Q: The target is UPF0122 protein HEPPS_02230 from Candidatus Hepatoplasma crinochetorum: MNIKKINKLSKLTKYFDLYKLLLTEKQQQLFELYYFKDYSLTEIASFHNVSRTSVYDILKTAERNLVDLENKLKLNEINEELIKLIDKIEDKKLRDDFFNLLKKY

The starting minibinder is: SRRDELAEEEFPGLLKIKERALSDKEVREAFRRFILAFVEFVREGNSEGSEELKKRVARAYRDFKKAALRLGARDIREERRRR

This is the structural model for those sequences.
């Protein structure tokens, strides 16, 4: 597995954590099965009694929606900038408090 | 404002993001409130009395995130109606 593919997966899962409530329920379910539970397209298709092509199309739409939401809303970019600023705070307890804030919300 | 200028001096990257992503008035105002609360807590968040400041920062961040997600939901609905 190459670094570019690992980075793409990491970005998509971060976007999903931020934006999943804006996806349809089916998009959320299939995304979780594929990216978090590591089921194949064929297994997911069997579970839902649909074609493999239908699962693939739904996943690609979900991925495109997540990328589009980040392009418009920049919540991940903002969080990454906040992390850089928080890392510069010398007080460890204060840093930990802010990191926990970002994770919780 | 004066507080906006101080936040720009200490956290310039965060205010730069506001211009690219935050065209909506409600989202910009919520982000501004969050950044100002964040800066205040960093400056004055010692161990004494810091719990109330933490709650204010947490609420402001939550409000900002909710406003951004409402904008995203609205844009999705508008895109579907145009089709």

A: All structures and binding effects here come from computation rather than measurement.

Q: What does changing the binder's arginine 20 to leucine, in helix 2, do?

A: It is predicted to be damaging. Arg20 forms a salt bridge with the target's Glu77, which leucine cannot make. The candidate's placement on the target is uncertain, so its contacts cannot explain the result. The starting design remains the reference, the best so far.

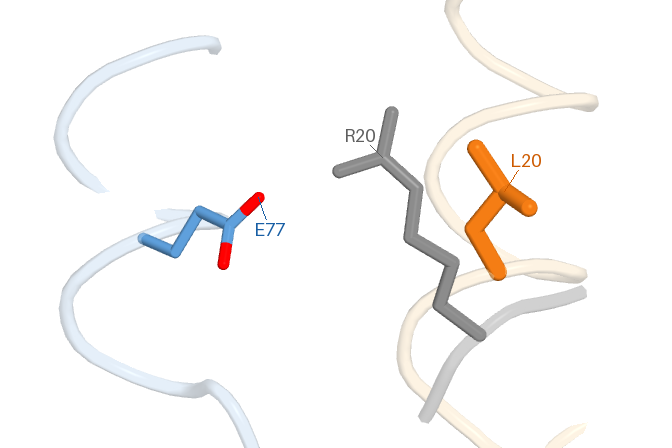
Arginine 20 to leucine near the target's Glu77, with the old side chain gray, the new one orange and target residues blue. The close-ups each come from a single predicted structure, whose polar contacts are dashed; some don't hold up in repeat predictions, and the text doesn't count them.

Q: And alanine 21 to valine, in the following loop?

A: The substitution is predicted to be neutral. Ala21 rests against the target's Lys74, and the larger valine also reaches Ile78. That extra contact brings no clear benefit, so alanine stays.

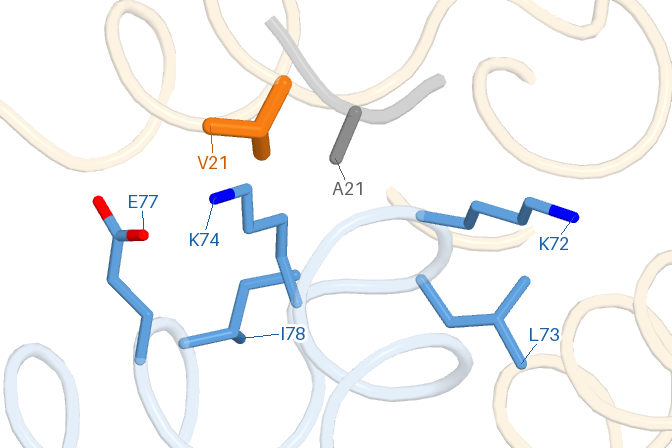
Alanine 21 to valine, with the target's Lys74, Glu77 and Ile78.

Q: How does lysine 65 to histidine, in helix 4, fare?

A: It ranks about level with the reference. Lys65 lies along the target's Tyr105 and hydrogen bonds to its backbone. Histidine loses the packing but keeps that bond and adds another to the target's Leu18 backbone. The changes may offset each other, and lysine is retained.

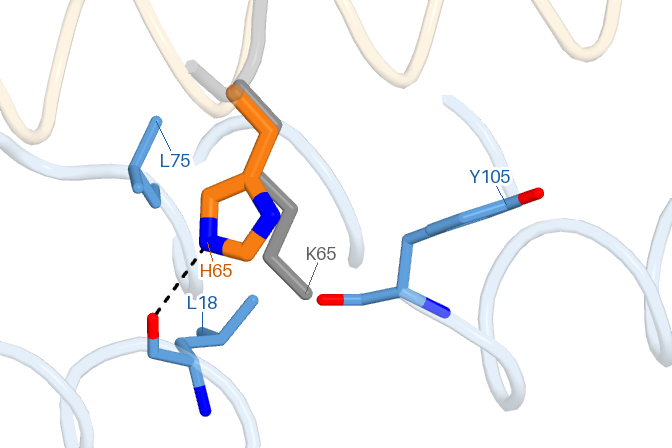
Lysine 65 to histidine, with the target's Leu18, Leu75 and Tyr105.

Q: What about phenylalanine 41 to leucine in helix 3, together with aspartate 75 to leucine in helix 4?

A: This candidate is predicted to bind far better and becomes the reference. Leu41 meets the target's Leu94 and Phe98, as phenylalanine did. Asp75 only grazed the target's Lys72, whereas leucine settles against it, plausibly using the lysine's hydrocarbon stretch. The binder's Lys65 also gains contact with the target's Leu75. This comparison cannot divide the credit between the substitutions.

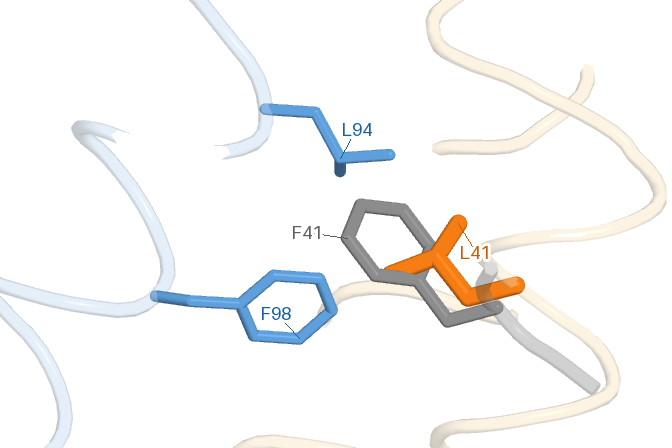
Phenylalanine 41 to leucine, with the target's Leu94 and Phe98.

Q: Suppose phenylalanine 11 to tyrosine, in a loop, is paired with lysine 54 to valine, in helix 4?

A: Computed binding goes down sharply, and neither is kept. Tyr11 preserves the contact with the target's Leu85 but brings a polar hydroxyl toward it. Lys54 was marginally in touch with the target's Asp97, while valine contacts Leu101 instead. Either the hydroxyl or the loss of a positive charge near Asp97 could be responsible.

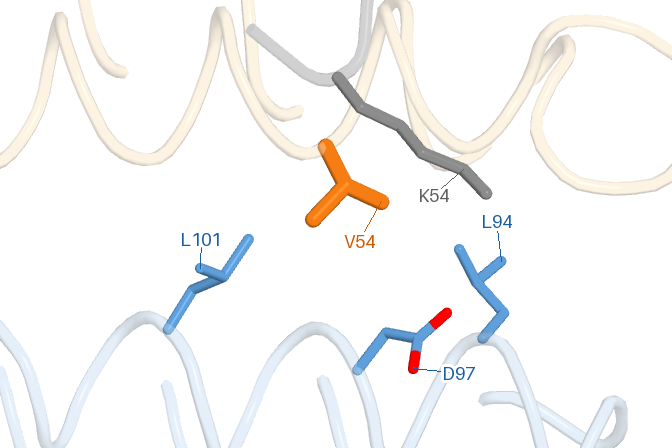
Lysine 54 to valine, with the target's Leu94, Asp97 and Leu101.

Q: What happens with leucine 41 to phenylalanine alone?

A: The reversal ranks lower, so leucine stays. Both side chains contact the target's Leu94 and Phe98, but with phenylalanine the binder's Lys65 loses the target's Leu75. Leu41 therefore appears to account for at least part of the earlier gain, perhaps because its smaller size lets the helices sit together more comfortably.

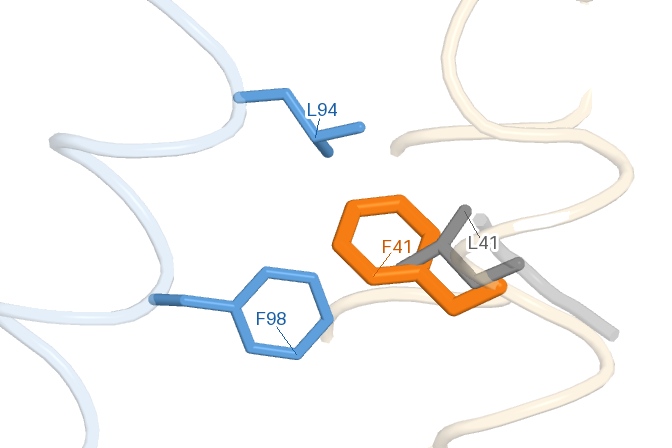
Leucine 41 to phenylalanine, with the target's Leu94 and Phe98.

Q: And phenylalanine 34 to tyrosine, in helix 3?

A: It is predicted to be strongly deleterious and is dropped. Either ring lies against the target's Leu82, though the binder's Lys65 again loses the target's Leu75. Tyrosine's hydroxyl gains no hydrogen bond with the target, and burying an unpaired polar group in a nonpolar patch is a likely cost.

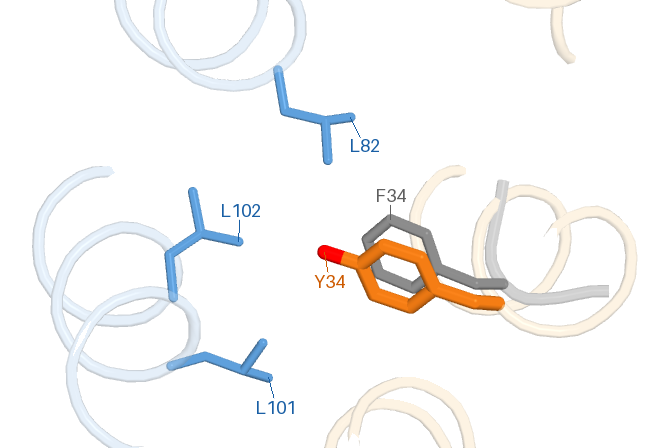
Phenylalanine 34 to tyrosine, with the target's Leu82, Leu101 and Leu102.

Q: How about phenylalanine 38 to tyrosine with leucine 41 to phenylalanine, both in helix 3?

A: The pair ranks far lower, leaving the reference unchanged. Phe38 touches the target's Ile86 and Phe98, while tyrosine keeps Ile86 and trades Phe98 for Leu85. Position 41 keeps its partners, but the binder's Glu79 loses a salt bridge to the target's Lys72. Phe41 alone costs less, suggesting that Tyr38 adds its own penalty, perhaps from another hydroxyl among nonpolar residues.

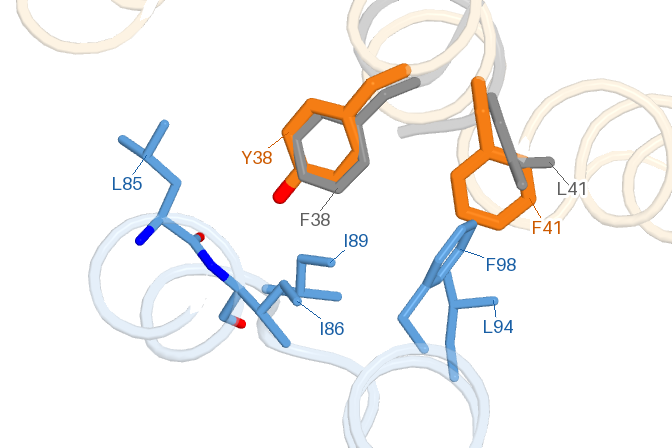
Phenylalanine 38 to tyrosine and leucine 41 to phenylalanine, with the target's Leu85, Ile86, Leu94 and Phe98.

Q: What does tyrosine 61 to methionine, in helix 4, do?

A: That candidate is predicted to bind worse, so tyrosine stays. Methionine preserves contact with the target's Leu101, Leu102 and Tyr105 but gives up the hydrogen bond to Asn79. The salt bridge from the binder's Glu79 also disappears. Tyrosine probably suits this site because its hydroxyl has a partner.

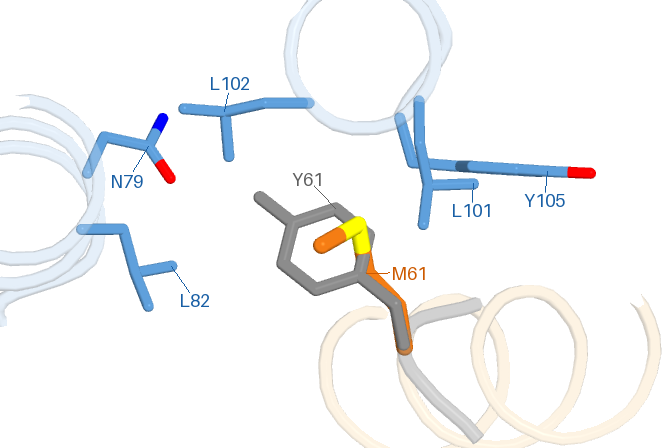
Tyrosine 61 to methionine, with the target's Asn79, Leu101, Leu102 and Tyr105.

Q: And leucine 22 to proline, in the loop after helix 2?

A: This is predicted to be advantageous, and it becomes the reference. The binder's Leu22 touched the target's Ile78, whereas proline sits against Leu73. The binder's Ile17 gains the target's Leu82, while Ala21 loses the target's Lys74. Proline restricts the backbone and may hold the loop in a shape that seats its neighbors better.

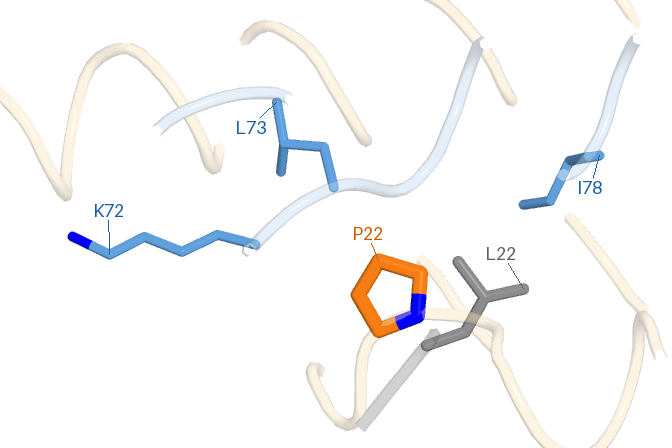
Leucine 22 to proline, with the target's Lys72, Leu73 and Ile78.

Q: What of asparagine 46 to tyrosine, in a loop, plus alanine 68 to leucine, in helix 4?

A: Together they rank lower and are not kept. Asn46 only skims the target, while tyrosine lies against its Lys93 and Leu94 and hydrogen bonds to Asp97. Leu68 adds the target's Leu73 to alanine's contact with Leu75, but the binder's Phe64 loses that same Leu75. Crowding is possible, though neither substitution can be singled out.

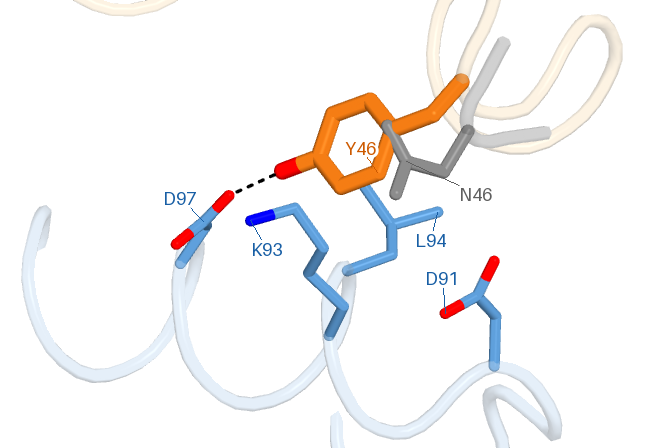
Asparagine 46 to tyrosine, with the target's Lys93, Leu94 and Asp97.

Q: And asparagine 46 to serine by itself?

A: Computed binding is essentially unchanged, so asparagine stays. Glancing contacts with the target's Asp91, Lys93 and Leu94 give way to a backbone hydrogen bond with Asp91, while the binder's Val42 loses the target's Ile89. Either small polar residue seems acceptable here.

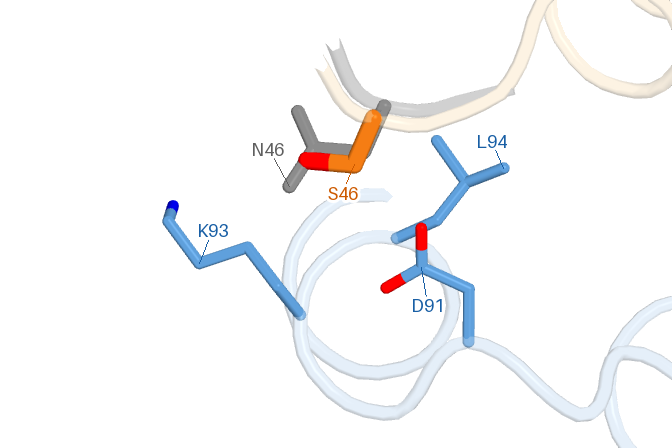
Asparagine 46 to serine, with the target's Asp91, Lys93 and Leu94.

Q: What does arginine 20 to leucine do in the current reference?

A: Here it is predicted to be beneficial and is carried forward. Leucine gives up the salt bridge to the target's Glu77 but stays against that residue and reaches the nonpolar Ile78. The same substitution ranked lower in the starting design, so its value seems to depend on context. The neighboring Pro22 may help, since it no longer contacts the target's Ile78, but Leu41 and the binder's Leu75 are also new.

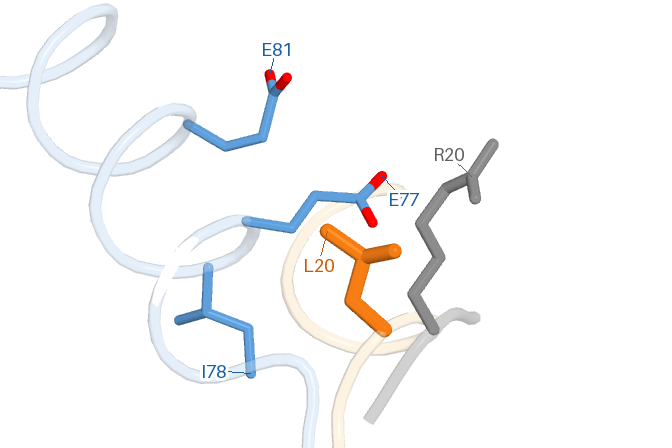
Arginine 20 to leucine, with the target's Glu77, Ile78 and Glu81.

Q: How does valine 42 to alanine, in helix 3, compare?

A: It is predicted to be tolerated, with no clear gain, so valine stays. Alanine keeps the target's Phe98 but no longer reaches Ile89. New contacts elsewhere, such as the binder's Phe38 with the target's Leu82, may compensate.

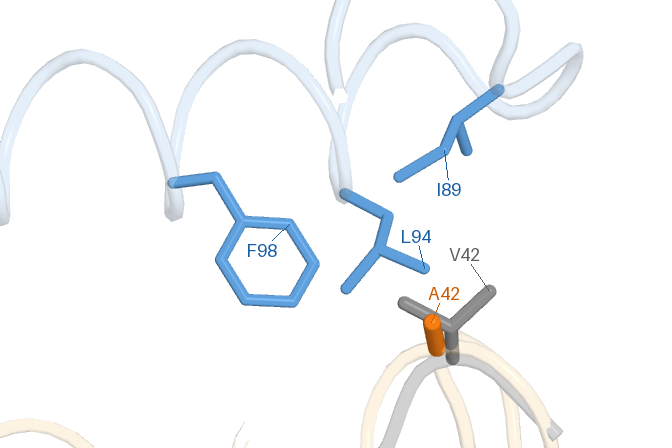
Valine 42 to alanine, with the target's Ile89, Leu94 and Phe98.

Q: And phenylalanine 64 to isoleucine, in helix 4?

A: Computed binding goes down, and phenylalanine is retained. Its ring rests on the target's Leu75, which isoleucine hardly reaches, and the binder's Lys65 loses that residue too. The shorter, branched side chain probably leaves this spot underfilled.

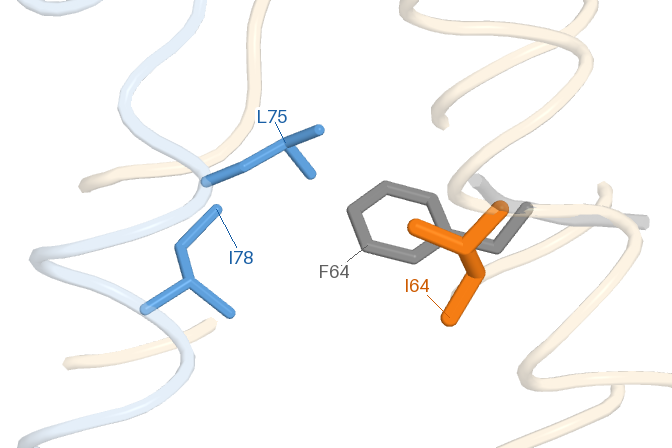
Phenylalanine 64 to isoleucine, with the target's Leu75 and Ile78.

Q: What about leucine 14 to methionine in helix 2, with valine 57 to proline in helix 4?

A: The candidate is predicted to bind worse and is set aside. Met14 and Pro57 turn faint contacts with the target's Leu85 and Phe98, respectively, into closer ones, while the binder's Ile76 loses the target's Leu69. Proline within a helix disrupts backbone hydrogen bonding, a plausible cause, but its effect is not separated from methionine's.

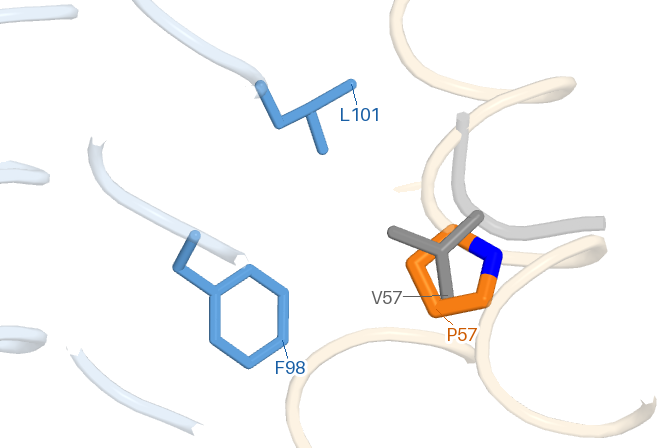
Valine 57 to proline, with the target's Phe98 and Leu101.

Q: Which design is best overall?

A: The one carrying arginine 20 to leucine, leucine 22 to proline, phenylalanine 41 to leucine and aspartate 75 to leucine. It is predicted to bind far better than the start, with a confidently modelled interface: SRRDELAEEEFPGLLKIKELAPSDKEVREAFRRFILAFVELVREGNSEGSEELKKRVARAYRDFKKAALRLGARLIREERRRR

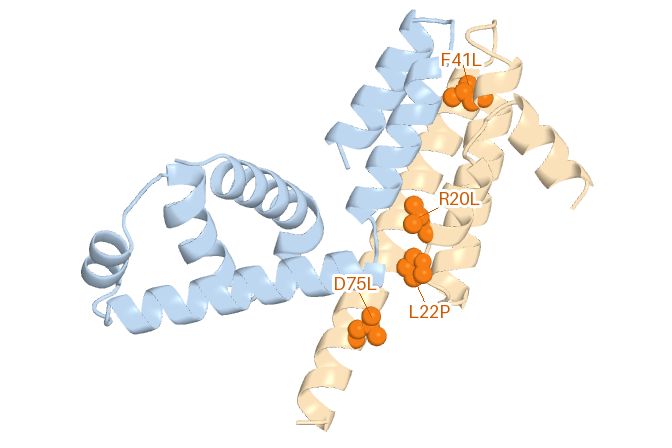
The final complex, with the target pale blue, the binder pale orange and side chains that differ from the start as orange spheres.

Q: What does this target want from a binder?

A: The predictions favor nonpolar side chains of the appropriate size along its leucine-rich helices. On the binder, that means Phe34 against the target's Leu82, Phe38 against Ile86 and Phe98, Leu41 against Leu94 and Phe98, and Phe64 against Leu75. They also favor the binder's Pro22 by the target's Leu73 and, with the other retained substitutions present, Leu20 by Ile78. The binder's Leu75, beside the target's Lys72, belongs to the best design but is never assessed alone.

Polar groups appear most useful where they have partners, as the binder's Tyr61 does in the target's Asn79. The binder's Lys54 and Glu79 likewise pair with the target's Asp97 and Lys72. Binder positions 21, 42, 46 and 65 tolerate modest changes.

The predictions argue against tyrosine at 34 and probably 38, phenylalanine at 41, methionine at 61 and isoleucine at 64. Proline within helix 4 is suspect, and added contacts alone do not ensure better predicted binding.